Designing a nanobody against a ChrR-like cupin

This site on a ChrR-like cupin domain-containing protein from Pseudomonadota poses a mixed chemical problem. Greasy side chains lie among histidines, charges and exposed loop backbone, so a binder must cover nonpolar surface without stranding polar groups. All structures and outcomes here are computed, not measured.

Target: MNEMFKAADNAVALKMPLGESLMLKSREIPWQSSDAPGFWVKPLIEDDHQGIRTWLMKVDAGAFSDMHGHSEYEQIYVLEGAFYDQDHEYGPGDFIVRAPGALHTAGSKEGAVVLLFYSPAPTGD

Starting nanobody: QLQLVESGGGLVQAGGSMRLSCAASGSIPDKFYGWHRQAPGKQRELVAAILKGNTGYDDSVKGRFTISRDNTKNTVYLQMNSLKVEDTAVYYCARRDGGPPGRYYWGQGTQVTVSS

Predicted structure:
Amino acid sequence: MNEMFKAADNAVALKMPLGESLMLKSREIPWQSSDAPGFWVKPLIEDDHQGIRTWLMKVDAGAFSDMHGHSEYEQIYVLEGAFYDQDHEYGPGDFIVRAPGALHTAGSKEGAVVLLFYSPAPTGD
Amino acid sequence: QLQLVESGGGLVQAGGSMRLSCAASGSIPDKFYGWHRQAPGKQRELVAAILKGNTGYDDSVKGRFTISRDNTKNTVYLQMNSLKVEDTAVYYCARRDGGPPGRYYWGQGTQVTVSS
Repeated sequence: MNEMFKAADNAVALKMPLGESLMLKSREIPWQSSDAPGFWVKPLIEDDHQGIRTWLMKVDAGAFSDMHGHSEYEQIYVLEGAFYDQDHEYGPGDFIVRAPGALHTAGSKEGAVVLLFYSPAPTGD
Repeated sequence: QLQLVESGGGLVQAGGSMRLSCAASGSIPDKFYGWHRQAPGKQRELVAAILKGNTGYDDSVKGRFTISRDNTKNTVYLQMNSLKVEDTAVYYCARRDGGPPGRYYWGQGTQVTVSS
């Protein structure tokens, strides 16, 4: 018997399935550094063909990322702790959606873990 | 491959105005561009940013500085008005590609000196 997802070791993120269901154990995926100190990412879905990314992000206590933006929609669900942007502080269960091109900051006083979804803007937007 | 070249810096008296230009070697629409500055003994800080027609500013320059771009000339501008001695710094144009991990591309910088 092959144990599930031996092909998923080494932290290879999923592609979108065509006709099946897939899973991975996110706890077996290592955190990766990002372009901002204290911001770590763990890709769960990375599908450039579909323009879809799903990541976990861990924010160390005291970390701050200056103003930036994305060309995609960004959806954020807070799993642990709290993080803030220029307008609000968010805690577990809070949900944020950012429009393509919306500029925002990000940081955390005590640390946080969030789930991120990136999806393409509609054609013509 | 991408090259960013700043120009327009120099000496200016407090209260004066100056415009910086950042010429890019390629097309610039839909990309994040920022102006950063670094004063002597201080860390480089973002002062203005533009992406898709959205702009953002550090509180220290809000209302005095305006970032803009001309996509037909592949150029990003920083209009600086009501300059203060505290604005003295090397100003860098930057592009940031993508999300984590993102990549910064930096220009060589242009000196702005504000005299009292």

Numbering runs sequentially along each chain, not by an antibody scheme. Residues belong to the binder unless marked as the target's. Each step modifies the current lead, initially the starting nanobody, in its binding loops (CDRs).

Step 1. Problem: Does the G56H/R96Q/P101A variant hold on to the target more tightly? Solution: Seemingly not; its predicted grip stays similar. In CDR2, H56 settles against target M67. In CDR3, Q96 still meets target H68, and A101 largely releases target S34 while P100 gains target M57. Gains and losses may cancel, and the lead stays.

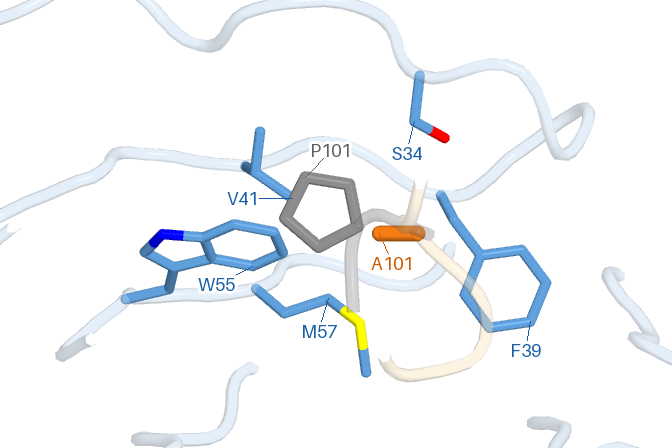
P101A near target S34, V41 and W55, with the old binder overlaid on the new pose (old side chain gray, new orange, target blue). Dashes in these pictures mark polar contacts in a single prediction; the text goes by what most predictions agree on, which may be fewer bonds.

Step 2. Problem: Should I expect R96Y/P100S to leave binding intact, or change it? Solution: Change it, for the worse, in the prediction. R96 rests on target H68, whereas P100 has no stable partner and may instead stiffen CDR3. The variant cannot be placed reliably, leaving the cause open.

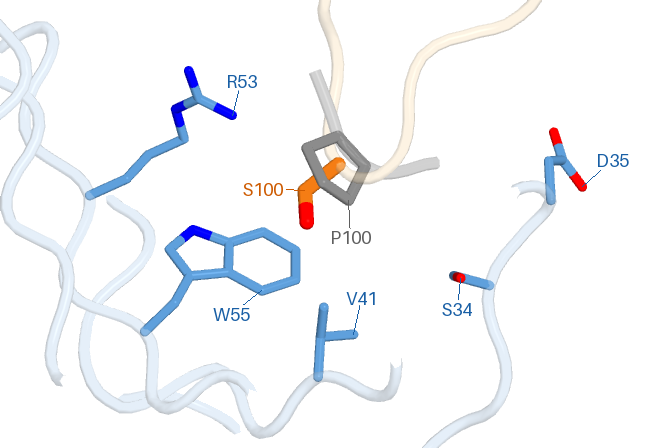
P100S near target S34, R53 and W55.

Step 3. Problem: Would G99D/P101S make a stronger or a weaker candidate? Solution: Neither; predicted binding seems equivalent. D99 reaches target Y118, and S101 trades target S34 for target V41 and W55, while L51 loses target L103. Contacts shift without evident benefit.

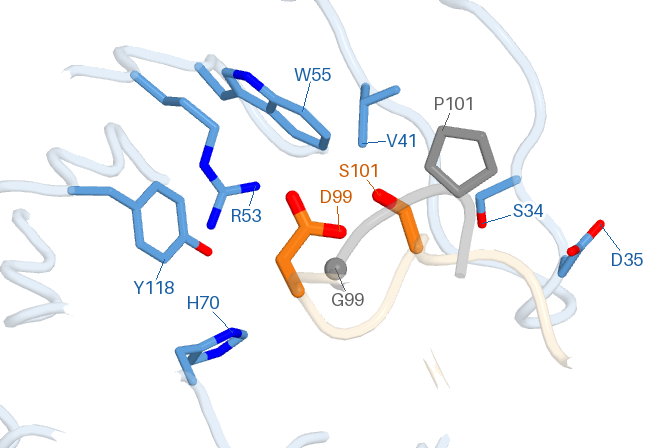
G99D/P101S near target S34, V41, W55 and Y118.

Step 4. Problem: Does K52N/R96H/G102E hold on more tightly? Solution: Seemingly not; its modelled grip loosens, and its placement is uncertain. Shortening K52 may uncover target S71, P100 and G101, while E102 could repel target D35. Disturbing R96's contact with target H68 may also contribute.

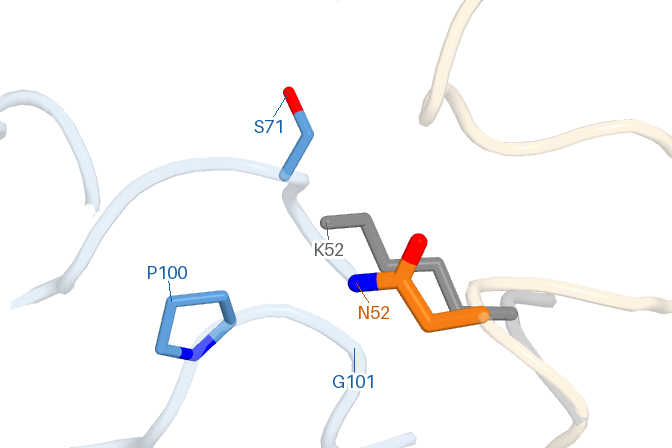
K52N near target S71, P100 and G101.

Step 5. Problem: Should I expect K52R/R96I to preserve binding, or change it? Solution: Preserve it, as modelled. Of lysine's partners, R52 retains only target P100, and I96 lets go of target H68. Neither original side chain appears indispensable.

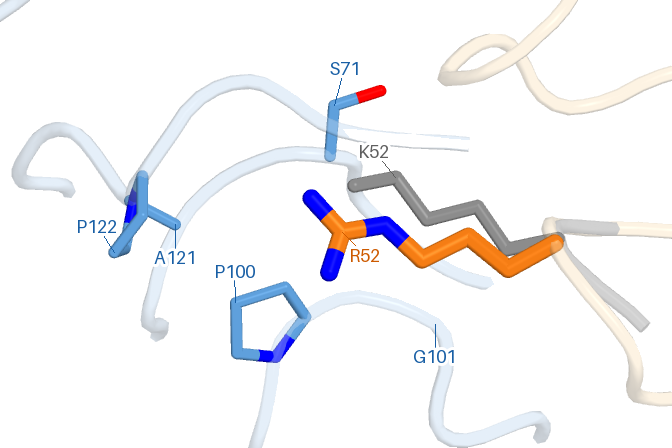
K52R near target S71, P100 and G101.

Step 6. Problem: Would L51D/Y57F/G99N be a stronger or a weaker candidate? Solution: Far weaker, the prediction suggests, with no dependable pose. In CDR2, L51 nestles among target G69, H70, G101 and L103, whereas Y57 and G99 only graze the surface. The cost of burying a charge in leucine's place is a plausible cause.

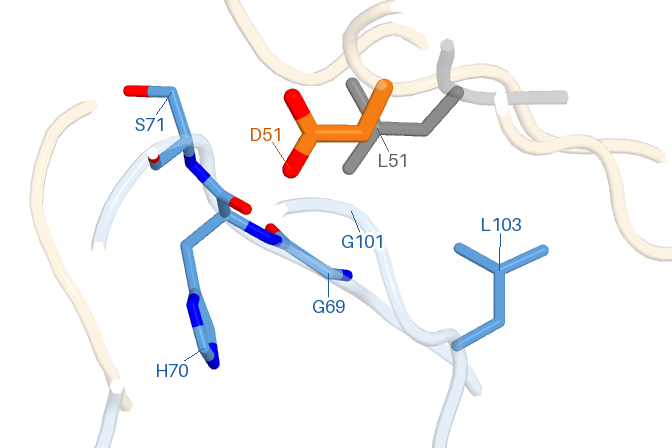
L51D near target G69, H70, G101 and L103.

Step 7. Problem: Does A49L/L51S/Y57V grip more tightly? Solution: Seemingly not; its predicted hold loosens, and no clear arrangement emerges. Serine probably cannot fill leucine's space, although reshaping positions 49 and 57, both skimming target M67, could also matter.

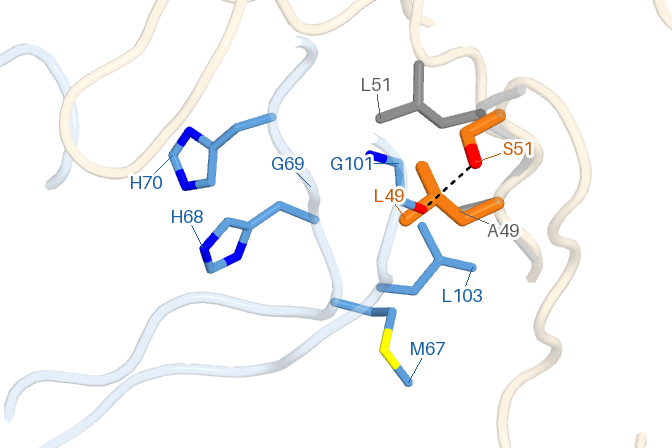
A49L/L51S near target M67, G69, H70 and L103.

Step 8. Problem: Should I expect K52P/T55M/G56Y to leave binding intact, or change it? Solution: Change it, with a predicted decline. Proline may bend CDR2 away from lysine's partners, while the other substitutions add bulk near target L103. Without a trustworthy pose, this remains conjecture.

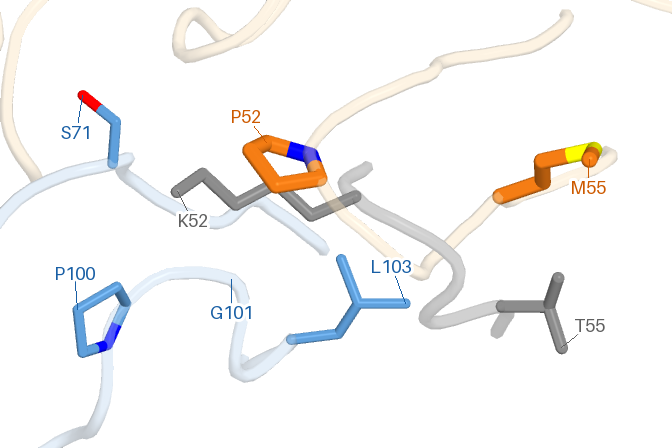
K52P/T55M near target S71, P100, G101 and L103.

Step 9. Problem: Would K52F/G99S be a stronger or a weaker candidate? Solution: Stronger, as computed, and it becomes the current lead. F52 keeps lysine's partners, and its ring plausibly suits nonpolar target P100. Where glycine merely brushes target H70, S99 lies against target H70 and Y118 and hydrogen-bonds through its backbone to target R53. R103 gains a salt bridge to target D35, though L51 loses target L103. Neither substitution can claim the credit alone.

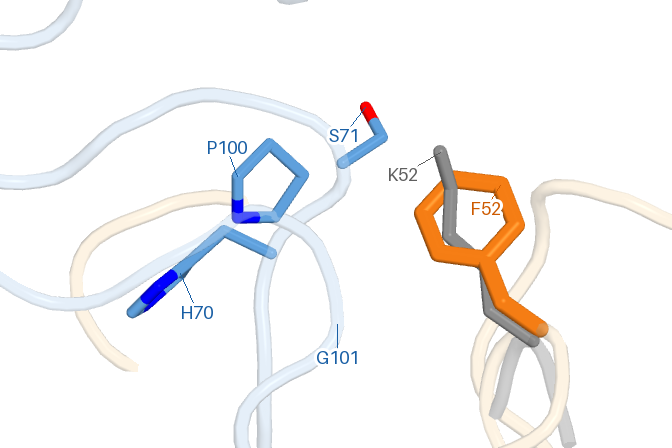
K52F near target S71, P100 and G101.

Step 10. Problem: Does R96Y/G98T/G102S hold on more tightly? Solution: Seemingly not; its computed grip loosens, and its pose is unresolved. In the current lead, R96 hydrogen-bonds to target S65 and the backbone of target D66. Tyrosine may fit poorly there, and replacing glycines may restrict CDR3.

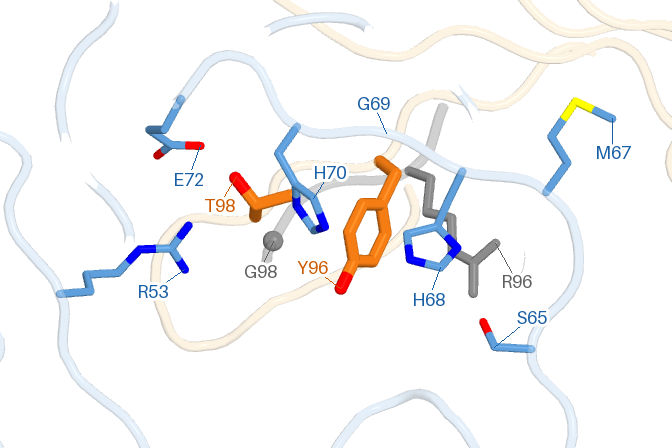
R96Y/G98T near target S65, H68 and H70.

Step 11. Problem: Should I expect F32L/G56Y/R103L to leave binding intact, or change it? Solution: Leave it intact, by prediction. In CDR1, L32 keeps target H68 but loses target M67 and L103, which Y56 and L51 respectively pick up. Binder L103 still touches target D35, without the salt bridge. The added packing may compensate, and the lead is unchanged.

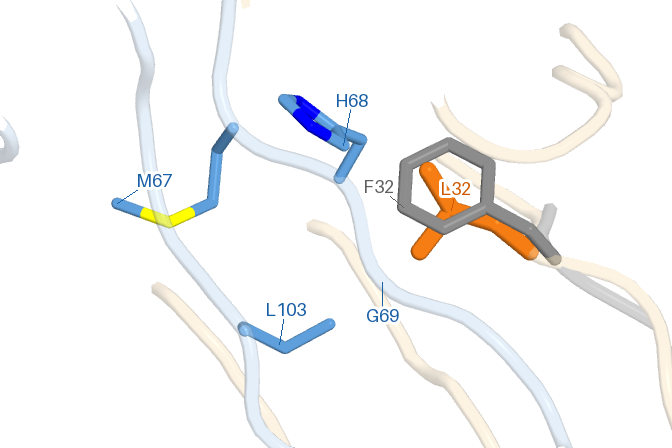
F32L near target M67, H68 and L103.

Step 12. Problem: Would D30N/F52S/R96Y be a stronger or a weaker candidate? Solution: Far weaker, as modelled, with no credible placement. D30 is peripheral, so the likelier causes are removing the ring from target P100 and putting tyrosine where arginine bonds to target S65 and D66.

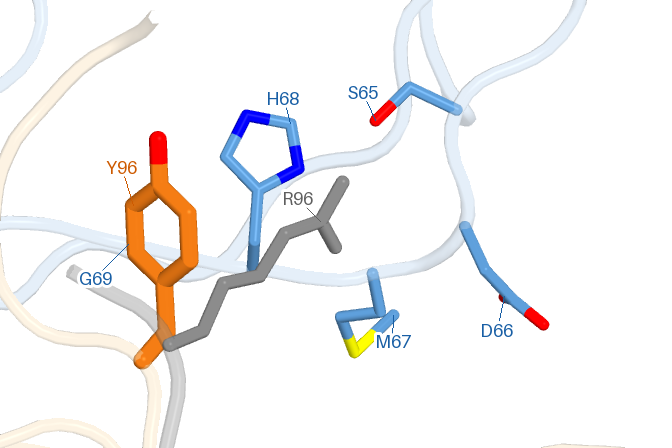
R96Y near target S65, D66 and H68.

Step 13. Problem: Does G56H/G98D/S99D hold on more tightly? Solution: Seemingly yes; its predicted grip is far tighter, making it the current lead. Both glycines offer little contact, whereas H56 leans on target M67, and D98 hydrogen-bonds to target H70 and pairs with positively charged target R53, despite nearby target E72. D99 gives up serine's contacts, and R96 loses its bond to target D66, but P101 gains target W55 and a backbone bond to target D35. Since G56H brings no net gain in step 1, the reseating of CDR3 may matter more.

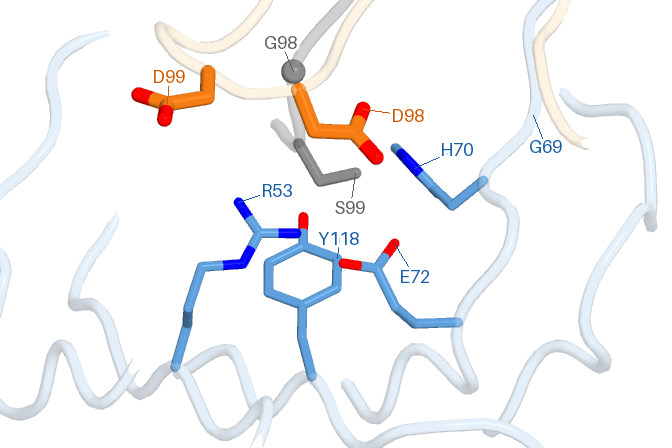
G98D/S99D near target R53, H70, E72 and Y118.

Step 14. Problem: Should I expect N54R/R96H/P101M to preserve binding, or change it? Solution: Change it, much for the worse, in the prediction. R54 loses asparagine's hydrogen bond to the target G101 backbone, and H96 loses the bond to target S65. M101 exchanges target S34, D35 and W55 for target Q32 and V41, while D98 shifts from target R53 toward target S71. The damage may well be shared.

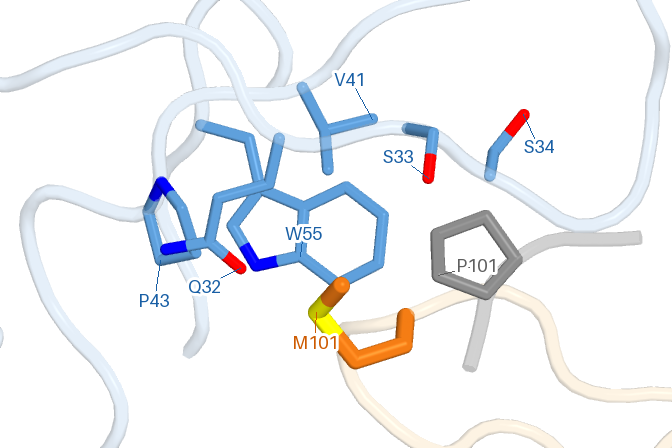
P101M near target Q32, S34, V41 and W55.

Step 15. Problem: Would P29I/Y33F/G53E be a stronger or a weaker candidate? Solution: Stronger, by prediction, and it becomes the current lead. None of these CDR1 and CDR2 positions steadily touches the target before or after, and D98 loses its salt bridge to target R53. The contacts do not explain the gain.

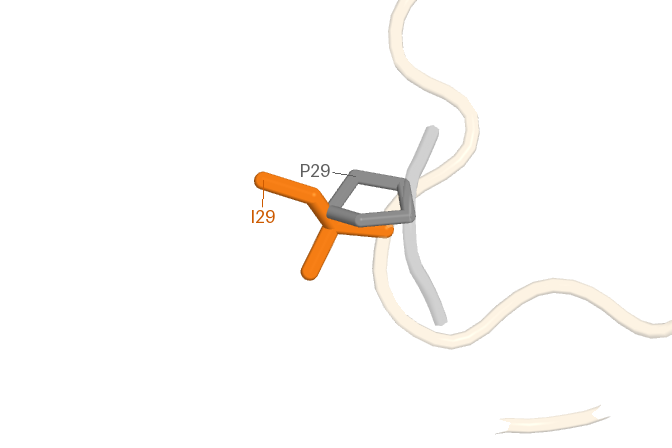
P29I, with no target residue close enough to draw.

Step 16. Problem: Does D30S/N54L/R103N grip more tightly? Solution: Seemingly not; its modelled hold loosens greatly. L54 touches target G101 and L103, but its side chain cannot hydrogen-bond. N103 replaces the salt bridge to target D35 with a hydrogen bond, and position 30 stays marginal. Because step 11 tolerates losing that bridge, N54L is the likeliest cause.

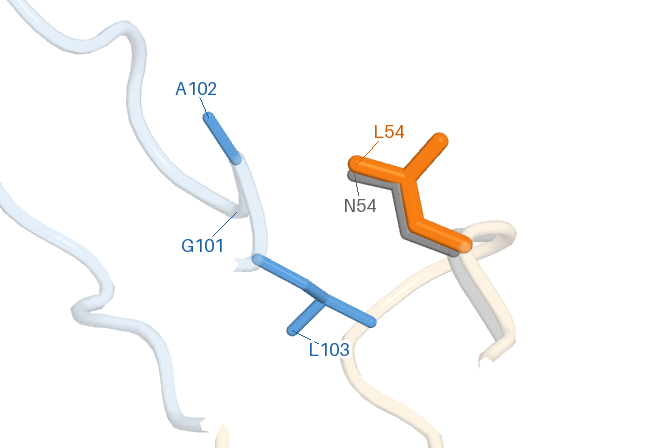
N54L near target G101, A102 and L103.

The best design comes from step 15 and carries P29I/Y33F/K52F/G53E/G56H/G98D/G99D. It is predicted to bind far better than the start, with a confidently modelled interface.

Final nanobody: QLQLVESGGGLVQAGGSMRLSCAASGSIIDKFFGWHRQAPGKQRELVAAILFENTHYDDSVKGRFTISRDNTKNTVYLQMNSLKVEDTAVYYCARRDDDPPGRYYWGQGTQVTVSS

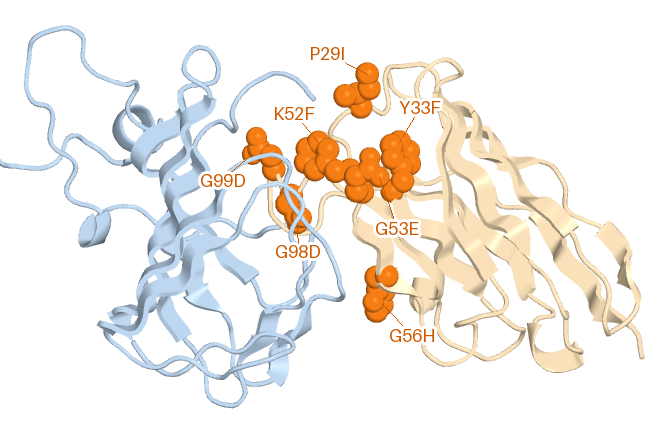
The final complex, with the target pale blue, the binder pale orange and side chains that differ from the start as orange spheres.

The predictions favor nonpolar or aromatic cover over the target loops around M67 and G101, supplied by F32, framework L46, L51, F52 and H56. They also favor well-placed polar partners: N54 for the target G101 backbone, R96 for target S65 and R103 for target D35, though both arginines appear replaceable. In the favored CDR3, D98 sits against target H70, D99 meets target W55, and P101 lies on target V41 and W55 while its backbone bonds to target S34 through A36.

They disfavor small polar residues at 51 or 52, proline at 52, replacing N54, and tyrosine or histidine at 96. Every step combines substitutions, so each of these preferences remains an inference.